# Mutating a nanobody against a DUF6894 domain-containing protein

The target is a DUF6894 domain-containing protein from Aurantimonadaceae.

Target sequence: MARYFFDVQDGPDFVKDEDGHDCAAISDVRIAAMKALPAMIGARIPDGDGYRVSVIVRDDEDHAIYRASLTLESTWLSNRDGQ

Starting nanobody, numbered sequentially along the chain: QVQLQESGGGLVQAGGSLRLSCKASGITVKKFKMTWYRQAPGKERELVALIDLFGRTETVDSVKGRFTISRDNVQNTVYLEMNNLKPEDTAVYYCNAASYFSDDNYWGQGTQVTVSS

Co-folded model of the target and the binder:
Amino acid sequence: MARYFFDVQDGPDFVKDEDGHDCAAISDVRIAAMKALPAMIGARIPDGDGYRVSVIVRDDEDHAIYRASLTLESTWLSNRDGQ
Amino acid sequence: QVQLQESGGGLVQAGGSLRLSCKASGITVKKFKMTWYRQAPGKERELVALIDLFGRTETVDSVKGRFTISRDNVQNTVYLEMNNLKPEDTAVYYCNAASYFSDDNYWGQGTQVTVSS
């Protein structure tokens, strides 16, 4: 059992995890990060054509060891102004 | 052990105000998606308002402008400020905490809000 810290970033918004989460195995870190990404989006409709949310995991020595991101990209399929 | 304790319900006349509190122990509220739900007799439980990890809030249209959710991380408490109450707001109000990082999901026991005409 080791403690990991799950920082989250959503554009300019950043939340540092100061409490941490105990994981029985390193594979649980990936699972926790992957579950968190869609949960942070929820039912939000992003303003614009791109959206990115990230989880950055640090170990107890403050080393970043894992990063996962969820990216949404969209575009109109017509030629308007800025081709 | 995780506990969510709602308080602040009661009987109030239409047009009045109440503030509900959800005090948490065993979890840190800022790490959870915190949601207020309500259930009137004979109806399905419905979402009222939520506050996410980033402090962003959402409210359903029927209470928009009248209800405000907020969070006090020092007191480890989530609030629902209810203004201009109407008889149709009468329900049991429940606090819910859903983890972003696991399947953990916790409910309070509920607090009754009754709005009389």
């Amino acid at each position: 059992m080791a403690r990991y810290f799950f920082d989250v970033q959503d554009g300019p918004d950043f939340v540092k995890d100061e409490d941490g989460h105990d994981c029985a195995a390193i594979s649980d870190v990936r699972i926790a990060a992957m579950k968190a990404l869609p949960a942070m989006i929820g039912a939000r409709i992003p303003d614009g054509d791109g959206y990115r949310v990230s989880v950055i995991v640090r170990d107890d020595e403050d080393h970043a060891i894992y990063r996962a991101s969820l990216t949404l990209e969209s575009t109109w399929l017509s030629n308007r102004d800025g081709q | 052990q995780v506990q969510l304790q709602e308080s602040g319900g009661g009987l109030v006349q239409a047009g009045g105000s109440l503030r509900l509190s959800c005090k948490a122990s065993g979890i840190t509220v800022k790490k959870f998606k915190m949601t207020w739900y309500r259930q009137a007799p004979g109806k399905e439980r419905e979402l009222v308002a939520l506050i996410d990890l980033f402090g962003r809030t959402e409210t359903v249209d029927s209470v928009k402008g009248r209800f405000t959710i907020s969070r006090d991380n020092v007191q480890n408490t989530v609030y629902l400020e209810m203004n201009n109450l109407k008889p149709e707001d009468t329900a049991v109000y429940y606090c819910n905490a859903a983890s972003y990082f696991s399947d953990d999901n916790y409910w309070g026991q509920g607090t009754q809000v009754t709005v009389s005409s």

All structures and binding outcomes here are computed predictions, not measurements.

## 1. Mutant E58N

When E58N is modeled, the stability of the complex is essentially unaffected. Binder position 58 lies in CDR2, and neither glutamate nor asparagine makes lasting contact with the target, which may explain why removing the charge matters so little. The starting design remains the running best.

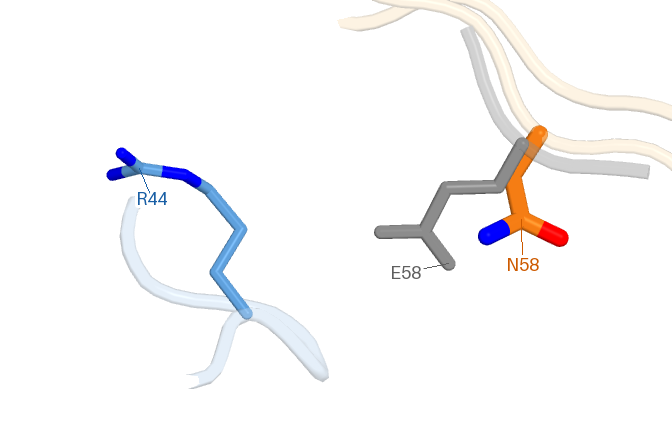
E58N near target Arg44, with the old side chain in gray, the new one in orange and target residues in blue. These views use one predicted model apiece and draw its polar contacts as dashes; the text goes by what most predictions agree on, which may be fewer bonds.

## 2. Mutant T28P

Built from the running best, the T28P mutant is predicted to be the stronger binder. In the binder's CDR1, Thr28 donates a hydrogen bond to target Asp19, whereas proline simply rests against that residue. The hydrogen bond thus seems dispensable, although the contacts do not explain the gain. This mutant becomes the running best.

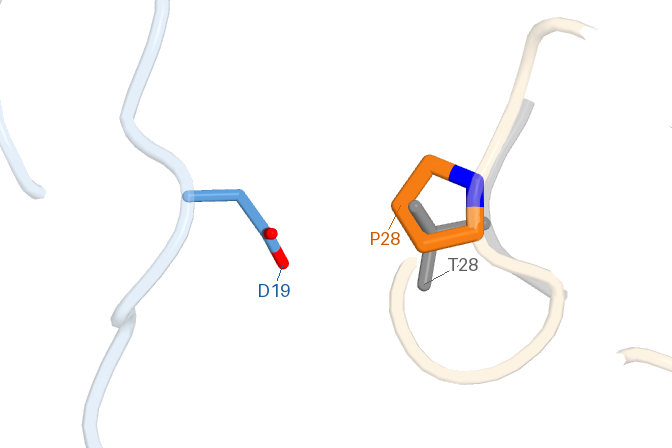
T28P beside target Asp19.

## 3. Mutant F54W

For F54W, the prediction is much weaker binding. Phe54, in the binder's CDR2, lies against target Val8, Gln9, Asp10, Asp13, Val15 and Met40. Tryptophan loses Gln9 but reaches target Val53 and hydrogen-bonds to the Asp13 backbone, while binder Phe101 picks up target His21.

Added contacts need not mean a better fit: the larger indole may sit awkwardly in a space that suits a phenyl ring. Phe54 is retained.

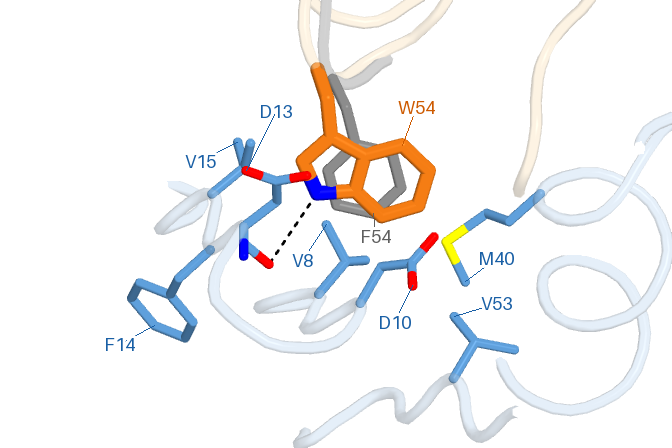
F54W among target Val8, Asp10, Asp13, Val15, Met40 and Val53.

## 4. Mutant F101I

With F101I, predicted binding suffers severely. Phe101, in the binder's CDR3, spans target Phe6 and Val8 on a strand and Ala32 and Ala36 on a helix. Isoleucine touches only Phe6 and His21. Nearby, binder Tyr100 leaves target Ala39 for Val8 and the Phe6 backbone, while binder Leu53 loses Val8 and Phe54 loses Gln9.

A short, branched side chain apparently cannot bridge strand and helix as the flat ring does. The mutation is discarded.

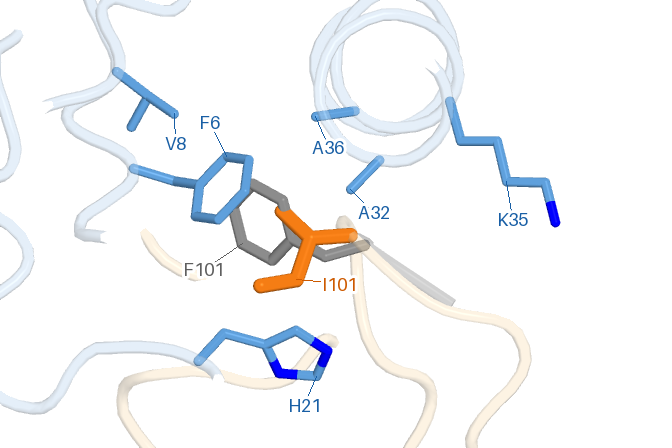
F101I with target Phe6, Val8, His21, Ala32 and Ala36.

## 5. Mutant F54L

In the calculation, F54L appears to compromise binding. Leucine at this CDR2 position still meets target Asp10, Asp13, Val15 and Met40, but no longer reaches Val8 or Gln9. It probably leaves part of the site unfilled. Since both a smaller and a larger hydrophobic residue fare worse, shape seems to matter here, and the running best keeps Phe54.

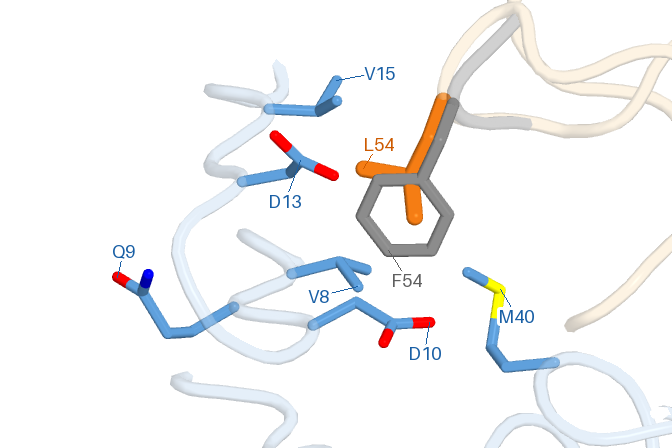
F54L with target Val8, Gln9, Asp10, Asp13, Val15 and Met40.

## 6. Mutant F101P

When F101P is modeled, the complex is greatly destabilized. The mutant has no reliably predicted placement on the target, so its contacts cannot be interpreted. Proline removes the binder ring that covers target Phe6, Val8, Ala32 and Ala36, and it also restricts the CDR3 backbone. Either effect could be responsible. Phe101 stays.

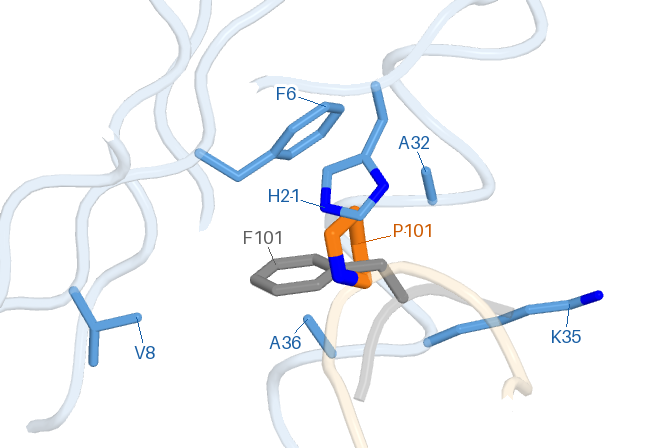
F101P at the site formed by target Phe6, Val8, Ala32 and Ala36.

## 7. Mutant P28W

The P28W mutant is expected to bind about as strongly as the running best. Binder Pro28 rests against target Asp19, which tryptophan only grazes, and binder Phe101 gains contact with target His21. That such different side chains perform alike suggests that this CDR1 position is not tightly enclosed. With no clear gain, Pro28 is kept.

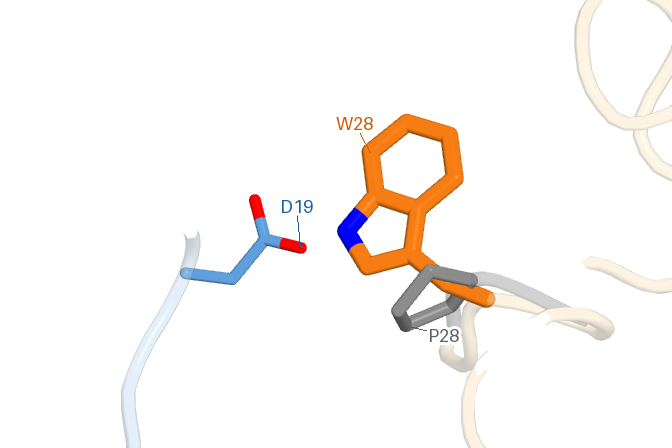
P28W beside target Asp19.

## 8. Mutant K30R

For K30R, the forecast is better binding. Lys30, in the binder's CDR1, only brushes Glu18 and Asp19 in an acidic loop of the target. Arginine forms a salt bridge with Asp19. The charge is the same, so the benefit probably comes from the reach and planar shape of the guanidinium group, which pairs well with a carboxylate. The running best now carries T28P and K30R.

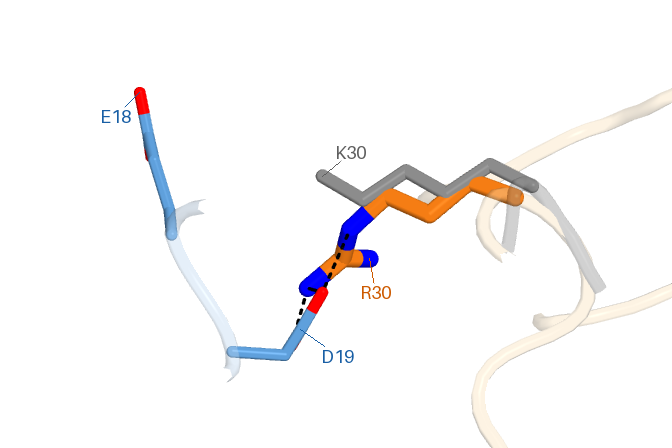
K30R facing target Glu18 and Asp19.

## 9. Mutant R56A

With R56A, computed binding falls sharply. Arg56, in the binder's CDR2, forms salt bridges with target Asp10 and Asp13, although it also lies near the like charge of target Arg44. Alanine loses those bridges and makes only glancing contact with Arg44. Target Met40 also exchanges binder Phe54 for Phe101.

Attraction to the aspartates seems to outweigh any repulsion from Arg44, and Arg56 is retained.

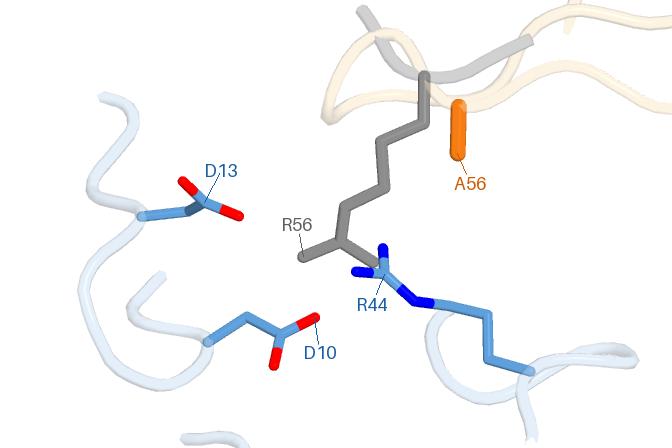
R56A with target Asp10, Asp13 and Arg44.

## 10. Mutant Y100D

According to the model, Y100D appears to weaken binding. Tyr100, in the binder's CDR3, lies against Ala39 and Met40 of the target helix and makes a main-chain hydrogen bond with Ala36. Aspartate preserves these contacts and also leans against Ala36. Elsewhere, binder Lys33 gains a hydrogen bond to the Ala39 backbone, and binder Leu53 loses target Val8.

The likely cost is that of placing a carboxylate, which prefers water, against a nonpolar surface. Tyr100 stays.

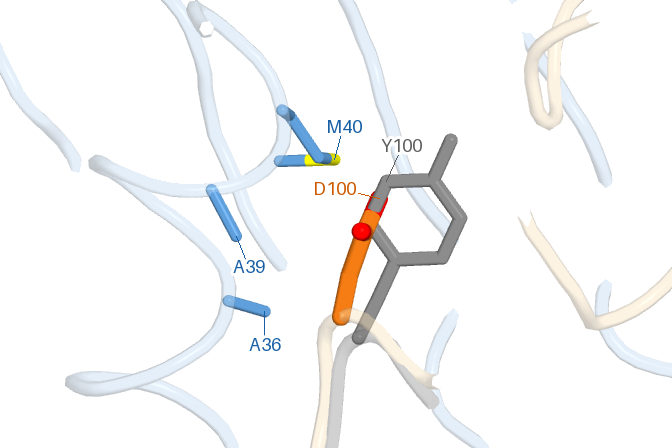
Y100D against target Ala36, Ala39 and Met40.

## 11. Mutant K31R

When K31R is modeled, the complex is stabilized. Lys31, in the binder's CDR1, forms a salt bridge with target Asp17, touches Asp19 and hydrogen-bonds to the Gly20 backbone. Arginine keeps the bridge and the Asp19 contact, lies along Asp17, and bonds to the Phe6 backbone in place of Gly20.

Its broad guanidinium group may help by engaging the acidic loop and a target strand together. K31R joins T28P and K30R in the running best.

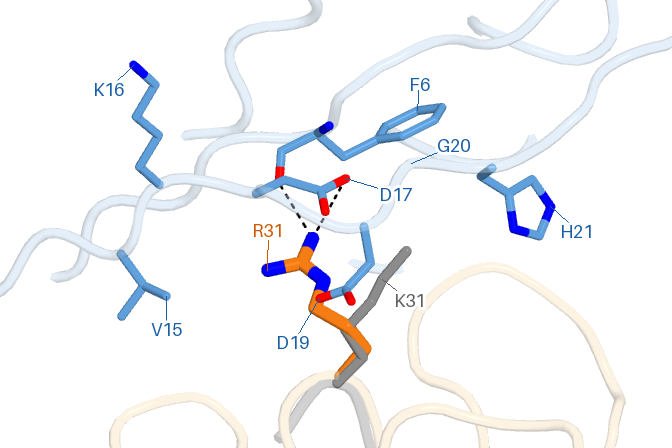
K31R with target Phe6, Asp17, Asp19 and Gly20.

## 12. Mutant F101H

Compared with the running best, the F101H mutant is predicted to be the weaker binder. Binder Phe101 now contacts target Phe6, Ala32 and Ala36. Histidine keeps Phe6 and Ala32, adds His21 and hydrogen-bonds to the Ala32 backbone, but loses Ala36. Binder Phe54 also loses target Gln9. The new bond apparently cannot compensate for a smaller, more polar ring on this hydrophobic patch. The mutation is set aside.

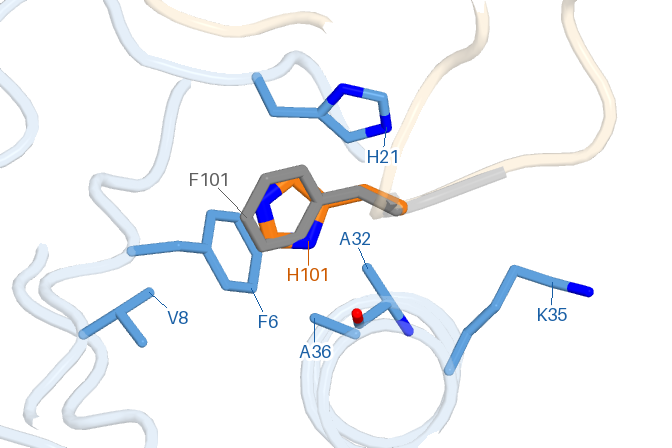
F101H with target Phe6, His21, Ala32 and Ala36.

## 13. Mutant F101Y

For F101Y, the expectation is poorer binding. Tyrosine preserves this CDR3 residue's contacts with target Phe6, Ala32 and Ala36 and adds His21, so lost contacts do not explain the result. Its hydroxyl gains no hydrogen bond to the target and may be costly to bury or accommodate. The running best keeps Phe101.

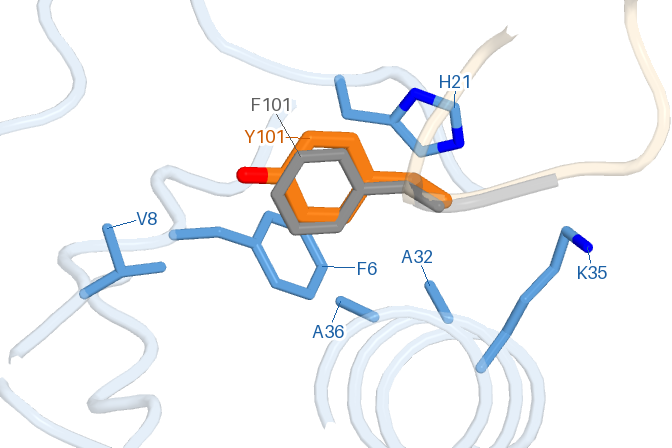
F101Y with target Phe6, His21, Ala32 and Ala36.

## 14. Mutant L53R

With L53R, modeled binding deteriorates greatly. Leu53, in the binder's CDR2, nestles against target Val8 and Met40. Arginine abandons both, touching Val15 and forming a salt bridge with Asp17 instead. Binder Arg31 meanwhile shifts its hydrogen bond from the backbone of target Phe6 to that of Gly20.

The new bridge, to an aspartate that Arg31 already engages, seems a poor exchange for hydrophobic packing. Leu53 is retained.

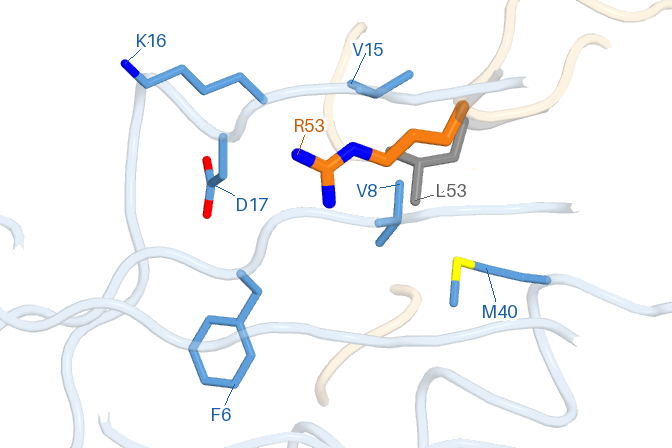
L53R with target Val8, Val15, Asp17 and Met40.

## 15. Mutant R31S

In the prediction, R31S appears to impair binding. Serine at this CDR1 position hydrogen-bonds to target Asp19, but gives up arginine's salt bridge with Asp17 and its bond to the Phe6 backbone. A short, neutral side chain presumably lacks the reach and charge to replace them. Arg31 stays.

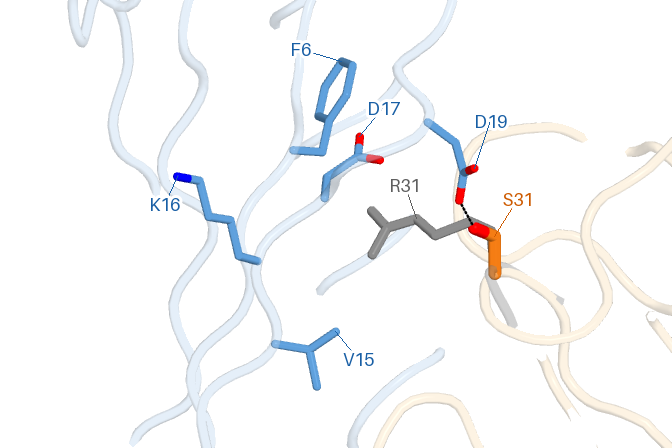
R31S with target Phe6, Asp17 and Asp19.

## 16. Mutant R31D

When R31D is modeled, the complex is strongly destabilized. Aspartate loses the contacts of binder Arg31 and places a negative charge near target Asp17 and Asp19. In CDR3, Tyr100 loses side-chain contact with target Ala36, while Phe101 gains target His21. Repulsion, added to the missing salt bridge, plausibly explains why the penalty exceeds that of serine. The mutation is discarded.

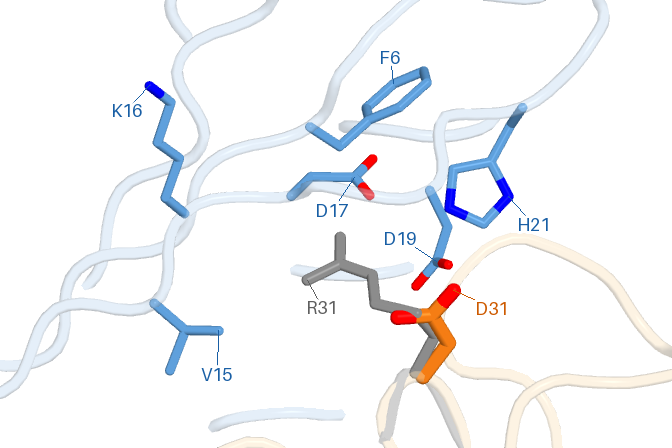
R31D with target Phe6, Asp17 and Asp19.

## 17. Mutant R31N

The R31N mutant is expected to bind more weakly than the running best. Like serine, asparagine hydrogen-bonds to target Asp19 but engages neither Asp17 nor the Phe6 backbone. Binder Arg56 also comes into contact with target Arg44. The result again suggests that polarity alone cannot substitute for a long, positive side chain, and Arg31 is kept.

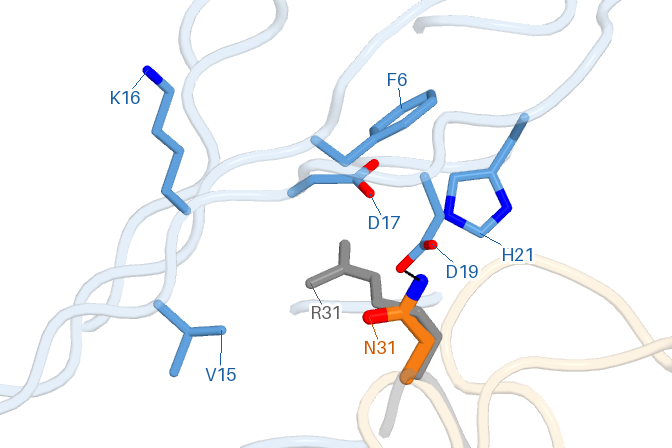
R31N with target Phe6, Asp17 and Asp19.

## The resulting design

The best design overall carries T28P, K30R and K31R, all in CDR1. Its interface is modeled with confidence, and it is predicted to bind far better than the starting nanobody.

Final sequence: QVQLQESGGGLVQAGGSLRLSCKASGIPVRRFKMTWYRQAPGKERELVALIDLFGRTETVDSVKGRFTISRDNVQNTVYLEMNNLKPEDTAVYYCNAASYFSDDNYWGQGTQVTVSS

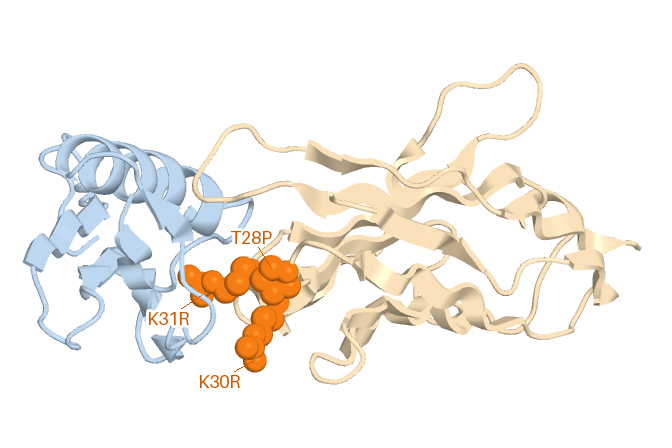
The final complex, with the target in pale blue, the binder in pale orange and the side chains that differ from the start as orange spheres.

## What the target asks of a binder

The predictions favor a closely fitted hydrophobic center. Binder Leu53 and Phe54 cover target Val8 and Met40, Tyr100 lies along the helix at Ala36, Ala39 and Met40, and Phe101 links Phe6 with Ala32 and Ala36. Phenylalanine outperforms every alternative tried at positions 54 and 101.

Around this center, the models favor positive charges facing the target's aspartates: binder Arg30 at Asp19, Arg31 at Asp17 and the Phe6 backbone, and Arg56 at Asp10. Arginine is preferred to lysine at positions 30 and 31. Binder Asp103 also pairs with target Lys35, although its contribution is untested. At position 28, proline and tryptophan serve about equally, and position 58 tolerates the loss of its charge.

The predictions argue against resizing Phe54, changing the shape or polarity of Phe101, introducing charge at Leu53 or Tyr100, and shortening Arg31 or Arg56. A negative charge at position 31, facing the acidic loop, is especially disfavored. In these models, a new hydrogen bond or salt bridge does not make up for a poorer hydrophobic fit.